A binder for this site on a bacterial DUF4411 family protein has to cover nonpolar helical side chains that lie among many charged ones, most of them acidic. Burying the first kind is generally favorable, whereas burying the second costs water that must be replaced by polar partners. The binder considered here is a nanobody (VHH). Every structure and every effect on binding described below comes from a computational prediction, and none is measured.

Target sequence: MDLREGPSTRIDLEEDVDVDLLRRVIEEGYARDLTDQEIEIIGRDPFLISHALKSPDQRCVVTAEISKPSKQRANRKVPDVCNDFGIRPMDSF

Starting nanobody sequence: QVQLVESGGGLVQAGGSLRLSCAASGSIPSTNVVGWYRQAPGKQRELVAAIYGNVYAYYADSVKGRFTISRDNAKNTVYLQMNSLKPGDTAVYYCNLNRTDGGDYGNYWGQGTQVTVSS

Predicted complex (target, then binder):
Amino acid sequence: MDLREGPSTRIDLEEDVDVDLLRRVIEEGYARDLTDQEIEIIGRDPFLISHALKSPDQRCVVTAEISKPSKQRANRKVPDVCNDFGIRPMDSF
Amino acid sequence: QVQLVESGGGLVQAGGSLRLSCAASGSIPSTNVVGWYRQAPGKQRELVAAIYGNVYAYYADSVKGRFTISRDNAKNTVYLQMNSLKPGDTAVYYCNLNRTDGGDYGNYWGQGTQVTVSS
């Protein structure tokens, strides 16, 4: 999973985490009452998505995951979570 | 309301270690992200480490490999283990919890604990 600015510029992920944005991605993108198992399934995806949320008009997330809009909670796919926040997902192919 | 209290700071020589604690007055659910921040005189407060759940941690580049954040949910406590301390780590250290369960995203900050690293 990859973060880009503009159509092809890869972003260096040395930026600080914005904890407020990270919390928004977790709670609004996945759920407010995730179990420990659900947190493990989601993994680190919210960290990258939160960096894209700093500039959703200028940043996109590159992912190999395929959209599955019917999935809920921890089973949500990165493209579907990105779309909730107005972040453009891009496939890695 | 959740109140946060930092402890474990002090004066230490370069190369030394300290373990900071952040105790919460109420439960800290695993869904909350807890952060450690620091502020040196004349500088802006900066994020040092954050933890989500018990496993997913972020570290600033300046502390990677030297600092470890962890949680003990049974004690409602978050720790920052600081090894190989450098004078540049001198700062007041704060823990932070953004509360999400009351409909208000207010920031909860502790009073801070001073860390001074002498060369």
């Amino acid at each position: 999973m990859d973060l880009r600015e503009g159509p092809s510029t890869r972003i260096d992920l040395e930026e600080d985490v914005d904890v407020d944005l990270l919390r928004r991605v977790i709670e609004e993108g996945y759920a407010r009452d995730l179990t420990d198992q659900e947190i493990e399934i989601i993994g680190r995806d919210p960290f990258l998505i939160s960096h894209a949320l700093k500039s959703p008009d200028q940043r996109c997330v590159v992912t190999a995951e395929i959209s599955k809009p019917s999935k809920q909670r921890a089973n949500r796919k990165v493209p579907d979570v990105c779309n909730d926040f107005g972040i453009r997902p891009m496939d890695s192919f | 309301q959740v109140q946060l209290v930092e402890s474990g700071g002090g004066l230490v020589q370069a190369g030394g270690s300290l373990r900071l604690s952040c105790a919460a007055s109420g439960s800290i659910p695993s869904t909350n992200v807890v952060g450690w921040y620091r502020q040196a005189p004349g500088k802006q407060r900066e994020l040092v480490a954050a933890i989500y759940g018990n496993v997913y941690a972020y570290y600033a580049d300046s502390v990677k490999g030297r600092f470890t954040i962890s949680r003990d949910n049974a004690k409602n406590t978050v720790y920052l283990q600081m090894n190989s301390l450098k004078p540049g780590d001198t700062a007041v250290y704060y823990c932070n919890l953004n509360r999400t369960d009351g409909g208000d995203y207010g920031n909860y900050w502790g009073q801070g604990t001073q860390v001074t690293v002498s060369s």

Residues are numbered sequentially along each chain, without an antibody numbering scheme. Substitutions are always in the nanobody, and each mutant is made from and compared with the parent sequence, meaning the best design up to that point.

The predicted effect of Y58M on binding is a large reduction. In the parent sequence, Tyr58 of CDR2 hydrogen-bonds to target Asp16 and rests against both that residue and Val17. Methionine keeps some nonpolar bulk but offers neither a flat ring nor a hydroxyl, and the mutant has no reliable binding pose. This acidic loop may need either feature, or both.

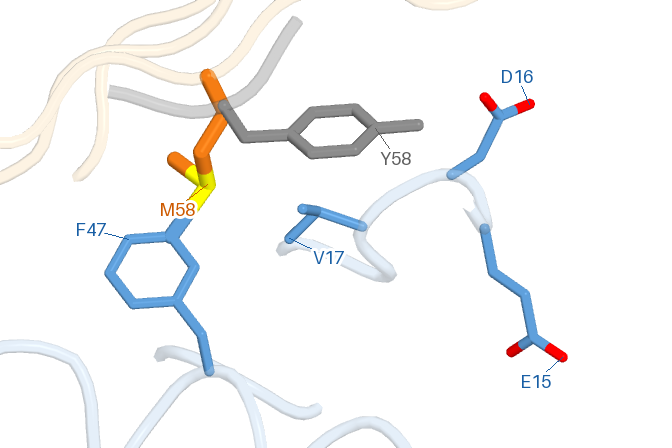
Y58M near target Glu15, Asp16, Val17 and Phe47, with the old side chain in gray, the new one in orange and target residues in blue. Only one of the repeated predictions is pictured each time, with dashes for its possible hydrogen bonds; the description keeps to bonds found in a majority of the models.

For binding to the target, T100I is predicted to be harmful. Thr100 in CDR3 lies against target Arg23 and hydrogen-bonds to Glu27. Isoleucine touches both and reaches target Arg32, but it cannot form the side-chain hydrogen bond, and a backbone hydrogen bond from binder Asn98 to Arg23 also disappears. Added nonpolar contact seems a poor exchange for a hydroxyl among these charged residues.

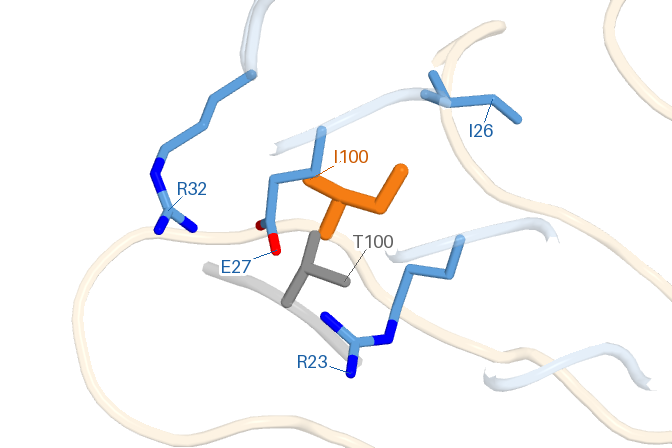
T100I with target Arg23, Ile26, Glu27 and Arg32.

V33D/V34E yields a binder expected to grip the target much less firmly than the parent sequence. In CDR1, Val33 nestles against target Val19, Leu22 and Arg23, with a backbone hydrogen bond to the last, while Val34 only grazes Arg23. The mutant cannot be placed with confidence. Although the arginine might seem to invite acids, a carboxylate at 33 would probably be partly buried against nonpolar residues. The two substitutions cannot be judged separately.

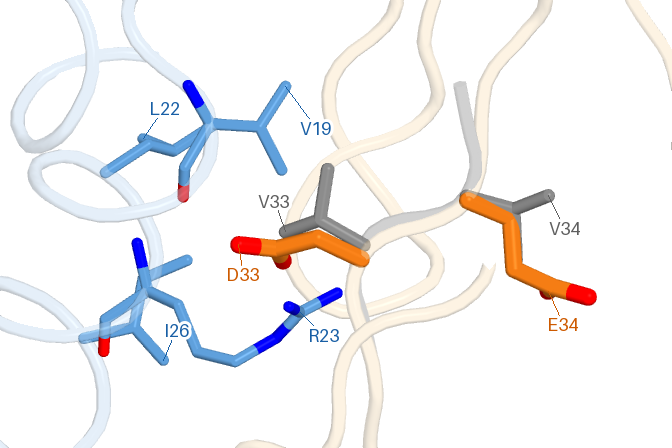
V33D/V34E laid onto the parent pose, with target Val19, Leu22, Arg23 and Ile26.

The modelled interface of G53E is likely far worse than that of the parent sequence. Gly53 in CDR2 makes only marginal contact with target Ile39, and no dependable pose is found with glutamate in its place. A long acidic side chain may be crowded here or repelled by nearby target Asp36. The loop may also rely on the backbone freedom of glycine.

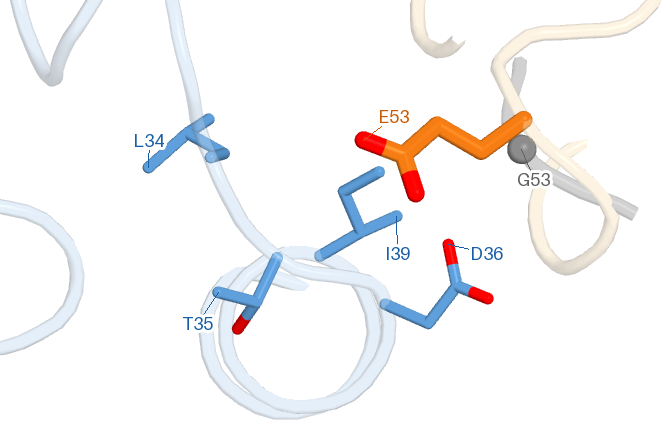
G53E laid onto the parent pose, with target Leu34, Thr35, Asp36 and Ile39.

The binder bearing S30I/V55I is predicted to perform about like the parent sequence, which is retained. Ser30 in CDR1 hydrogen-bonds to target Asp36, whereas Ile30 finds no consistent partner. In CDR2 the trade runs the other way, as Val55 has no lasting contact and Ile55 meets target Glu40. Elsewhere, binder Thr100 gains a backbone hydrogen bond to target Arg32, and binder Tyr58 loses its packing against Asp16. These gains and losses may cancel, or may each matter little.

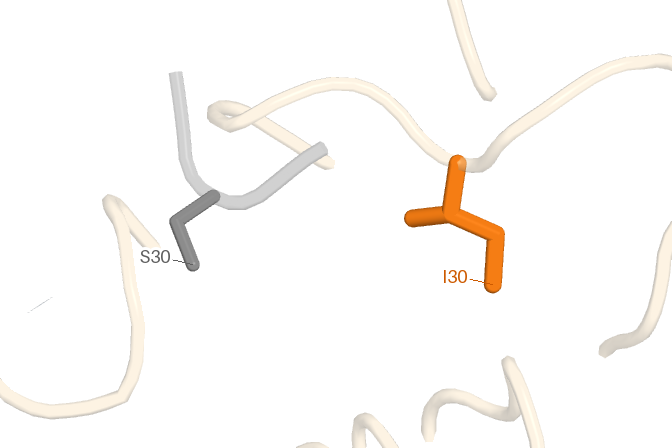
S30I, with the old binder laid onto the new pose and no target residue near enough to be drawn.

With G53L/N98Y applied, predicted binding is greatly reduced. Asn98 in CDR3 hydrogen-bonds to target Asp20 and engages Arg23 through both packing and a backbone hydrogen bond. Tyrosine is much longer than that compact amide, and leucine adds bulk where Gly53 skims target Ile39. No credible pose emerges, and crowding at either position could be responsible.

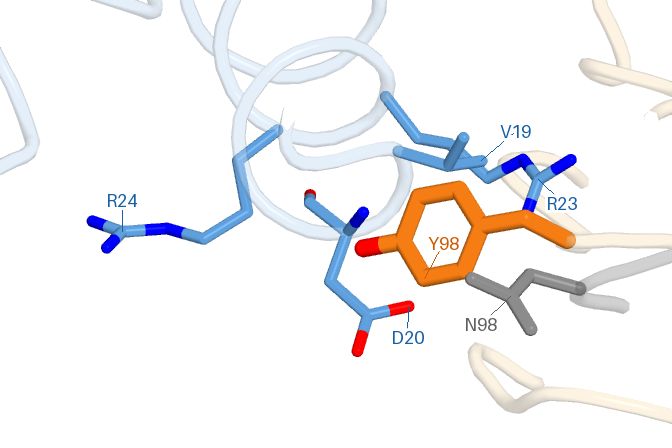
N98Y laid onto the parent pose, with target Val19, Asp20, Arg23 and Arg24.

The computed effect of Y52T/G53Y on binding is a large reduction. Tyr52 in CDR2 covers target Ile26 and Ile39, a nonpolar surface well suited to an aromatic ring. The mutant in effect shifts that ring one position along, and its placement becomes uncertain. Threonine is probably too short to cover both isoleucines, while tyrosine may not fit at 53, though neither change is isolated.

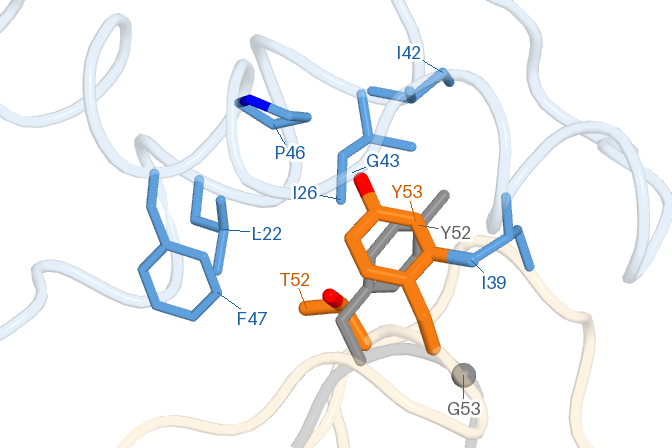
Y52T/G53Y with target Leu22, Ile26, Ile39, Ile42, Gly43, Pro46 and Phe47.

For binding to the target, V33W is predicted to be very harmful. Tryptophan preserves the nonpolar character of Val33 but gives no well-defined complex. The space beside target Val19, Leu22 and Arg23 is presumably too small for an indole, which suggests that hydrophobicity alone does not suffice here.

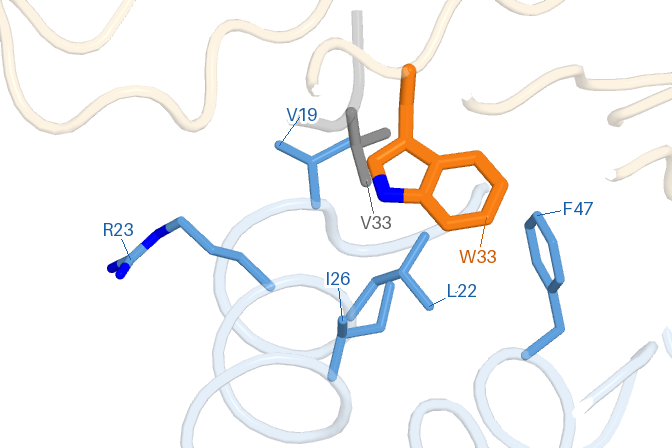
V33W with target Val19, Leu22, Arg23, Ile26 and Phe47.

V33I/G53S yields a binder expected to hold the target less firmly than the parent sequence. Ile33 contacts the same target residues as valine (Val19, Leu22 and Arg23) but lacks the backbone hydrogen bond to Arg23. Ser53 sits more fully against target Ile39 than glycine does. The pose survives these modest enlargements, yet either could introduce strain that outweighs the extra contact.

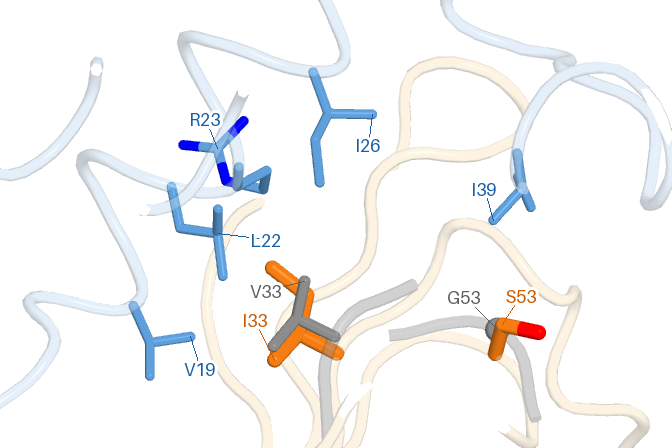
V33I/G53S with target Val19, Leu22, Arg23, Ile26 and Ile39.

The modelled interface of V33P is likely far better than that of the parent sequence, and this mutant becomes the new parent. Proline keeps target Leu22 and Arg23, exchanges Val19 for Ile26, and gives up the backbone hydrogen bond to Arg23. Its neighbors adjust as well: binder Thr31 leaves target Asp33 and gains Ile26 and Ile39, and binder Tyr52 reaches target Pro46. In CDR3, Asn98 loses its backbone hydrogen bond to Arg23, and Thr100 no longer packs there. The compact, rigid ring appears to seat CDR1 and CDR2 more closely on the nonpolar patch, which would more than repay the lost hydrogen bonds.

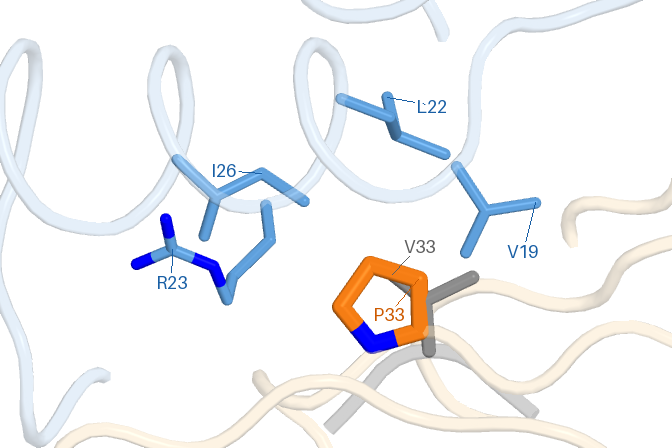
V33P with target Val19, Leu22, Arg23 and Ile26.

The binder bearing A57Y/Y58F is predicted to fall far short of the Pro33 parent. In CDR2, Ala57 hydrogen-bonds through its backbone to target Arg44, and Tyr58 now lies along target Glu15, Asp16 and Val17, still hydrogen-bonded to Asp16. The mutant has no trustworthy pose. Phenylalanine keeps the ring and removes only the hydroxyl, so the result is consistent with a need for that hydrogen bond, but the added bulk at 57 could equally be the cause.

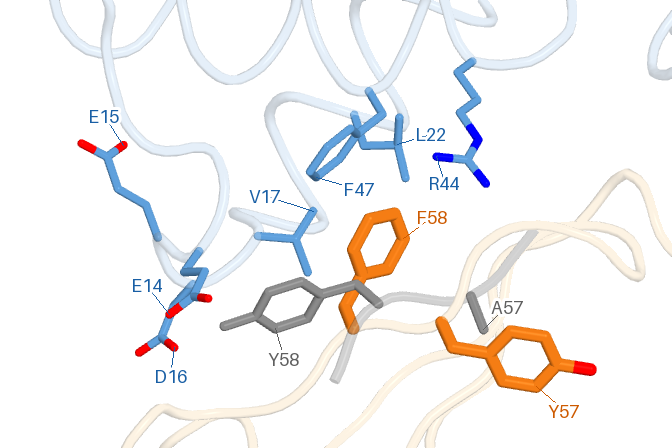
A57Y/Y58F with target Glu14, Glu15, Asp16, Val17, Leu22, Arg44 and Phe47.

With G53S/Y58M applied, binding is expected to drop sharply. Serine enlarges the residue next to target Ile39, methionine removes the ring and hydroxyl that face Asp16, and no convincing complex results. Y58M alone has this effect in the starting design, whereas Ser53 is compatible with a pose alongside Ile33, so the loss of Tyr58 is the likelier explanation.

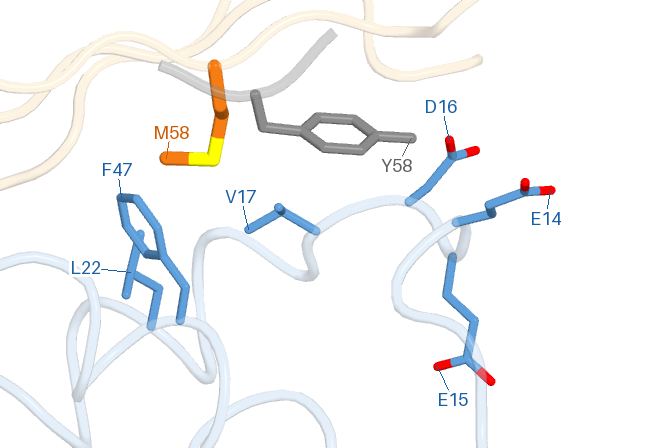
Y58M with target Glu14, Glu15, Asp16, Val17, Leu22 and Phe47.

The predicted effect of P33K/A57N on binding is a large reduction. Lysine replaces the ring lodged against target Leu22, Arg23 and Ile26, bringing a long, positive side chain toward two nonpolar residues and a like charge. Asn57 could in principle keep the backbone hydrogen bond to target Arg44, but the pose is too uncertain to tell. The lysine is a plausible cause, although it is not tested alone.

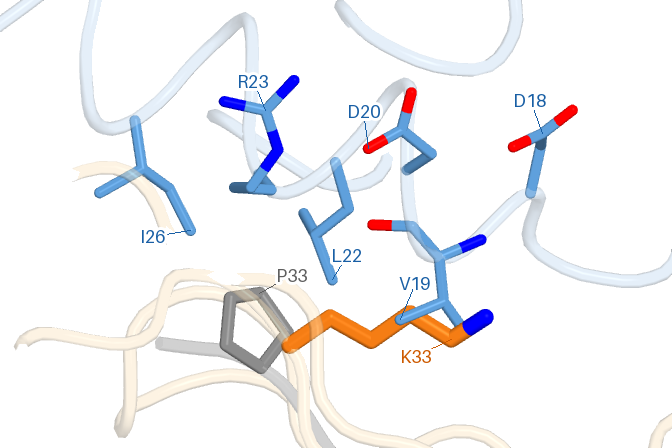
P33K laid onto the parent pose, with target Asp18, Val19, Asp20, Leu22, Arg23 and Ile26.

For binding to the target, P33I is computed to be strongly detrimental. Isoleucine returns to target Val19, Leu22 and Arg23 and gives up Ile26. Binder Asn98 gains contact with Val19 and Arg23, including a hydrogen bond to the arginine. However, binder Thr31, Tyr52 and Tyr58 lose their contacts with target Ile39, Pro46 and Glu15, respectively. This partial reversal supports the inference that proline helps by positioning the surrounding loops.

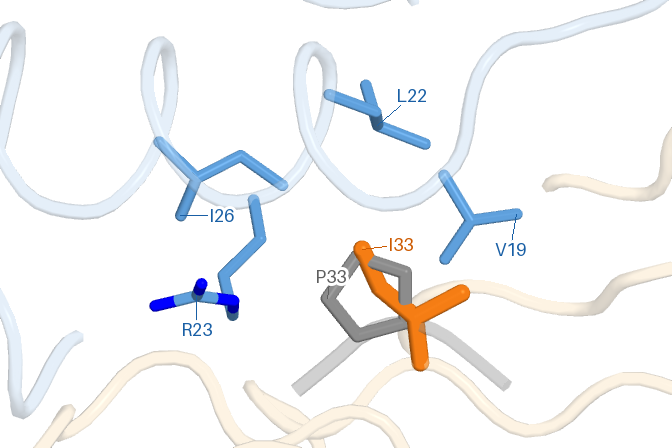
P33I with target Val19, Leu22, Arg23 and Ile26.

T31N/Y52W yields a binder predicted to grip the target more firmly, and it replaces the parent sequence. Trp52 keeps the contacts of tyrosine with target Ile26, Ile39, Pro46 and Phe47 and adds Ile42. Asn31 relinquishes the packing of threonine on Ile26 and Ile39, but keeps Leu34 and the hydrogen bond to the Arg32 backbone, and adds another to the backbone of target Ala31. Binder Thr100 gains a backbone hydrogen bond to target Glu27, while Tyr58 and Asn98 cease to pack against Glu15 and Asp20, respectively. The indole plausibly fills the nonpolar patch better as the amide pairs with the adjoining loop, but the gain can be assigned only to the pair.

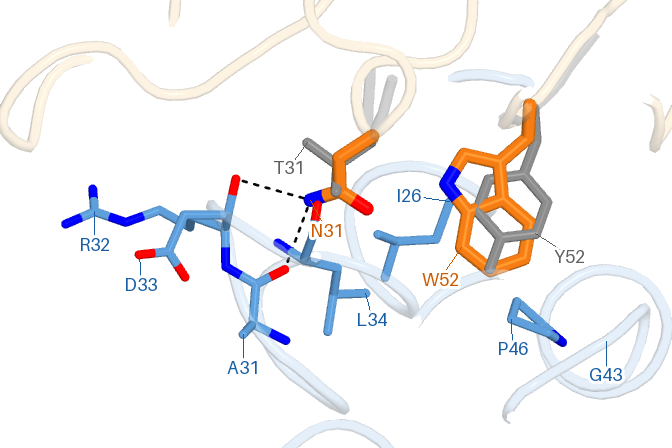
T31N/Y52W with target Ile26, Ala31, Arg32, Asp33, Leu34, Gly43 and Pro46.

The modelled interface of N31G/Y56R is likely far worse than that of the parent sequence. Glycine removes the amide that faces the backbone of target Ala31 and Arg32. Arginine replaces Tyr56 of CDR2, whose ring lies over target Ile39, Gly43, Arg44 and Phe47, and would put positive charge beside Arg44. No reliable pose is obtained, and either substitution could account for this.

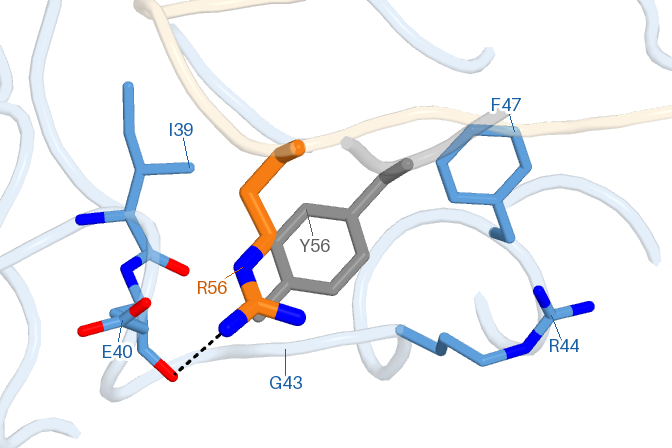
Y56R with target Ile39, Glu40, Gly43, Arg44 and Phe47.

The best design overall carries T31N/V33P/Y52W. It is predicted to bind far better than the starting nanobody, and its interface is modelled with confidence.

Final nanobody sequence: QVQLVESGGGLVQAGGSLRLSCAASGSIPSNNPVGWYRQAPGKQRELVAAIWGNVYAYYADSVKGRFTISRDNAKNTVYLQMNSLKPGDTAVYYCNLNRTDGGDYGNYWGQGTQVTVSS

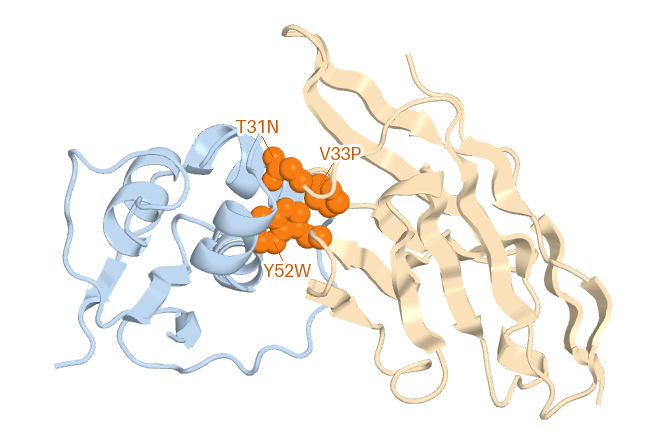
The final complex, with the target in pale blue, the binder in pale orange and the side chains that differ from the start as orange spheres.

For this target, the predictions favor a closely fitted nonpolar center with neutral hydrogen-bonding groups around it. Binder position 33 is best served by proline, set against target Leu22, Arg23 and Ile26. Aromatic rings at 52 and 56 cover the surface running from target Ile26 and Ile39 to Phe47, and tryptophan at 52 is favored together with an asparagine at 31 that bonds to the target backbone. At the margins, the predictions favor hydroxyls facing acids: binder Tyr58 at target Asp16 and binder Thr100 at Glu27. In the final model, binder Tyr105 likewise bonds to target Asp20 and framework Leu47 rests on target Val17 and Val19, though neither position is varied. The bond from binder Ser30 to target Asp36 appears more negotiable.

The predictions disfavor large or charged side chains at 33, methionine at 58 and isoleucine at 100. Glycine remains the safest choice at 53, since every mutant that replaces it fares worse. Every mutant that introduces a charge also loses its predicted pose, although most carry a second substitution, so the target's many charged residues are not in themselves a reason to add opposite charges to the binder.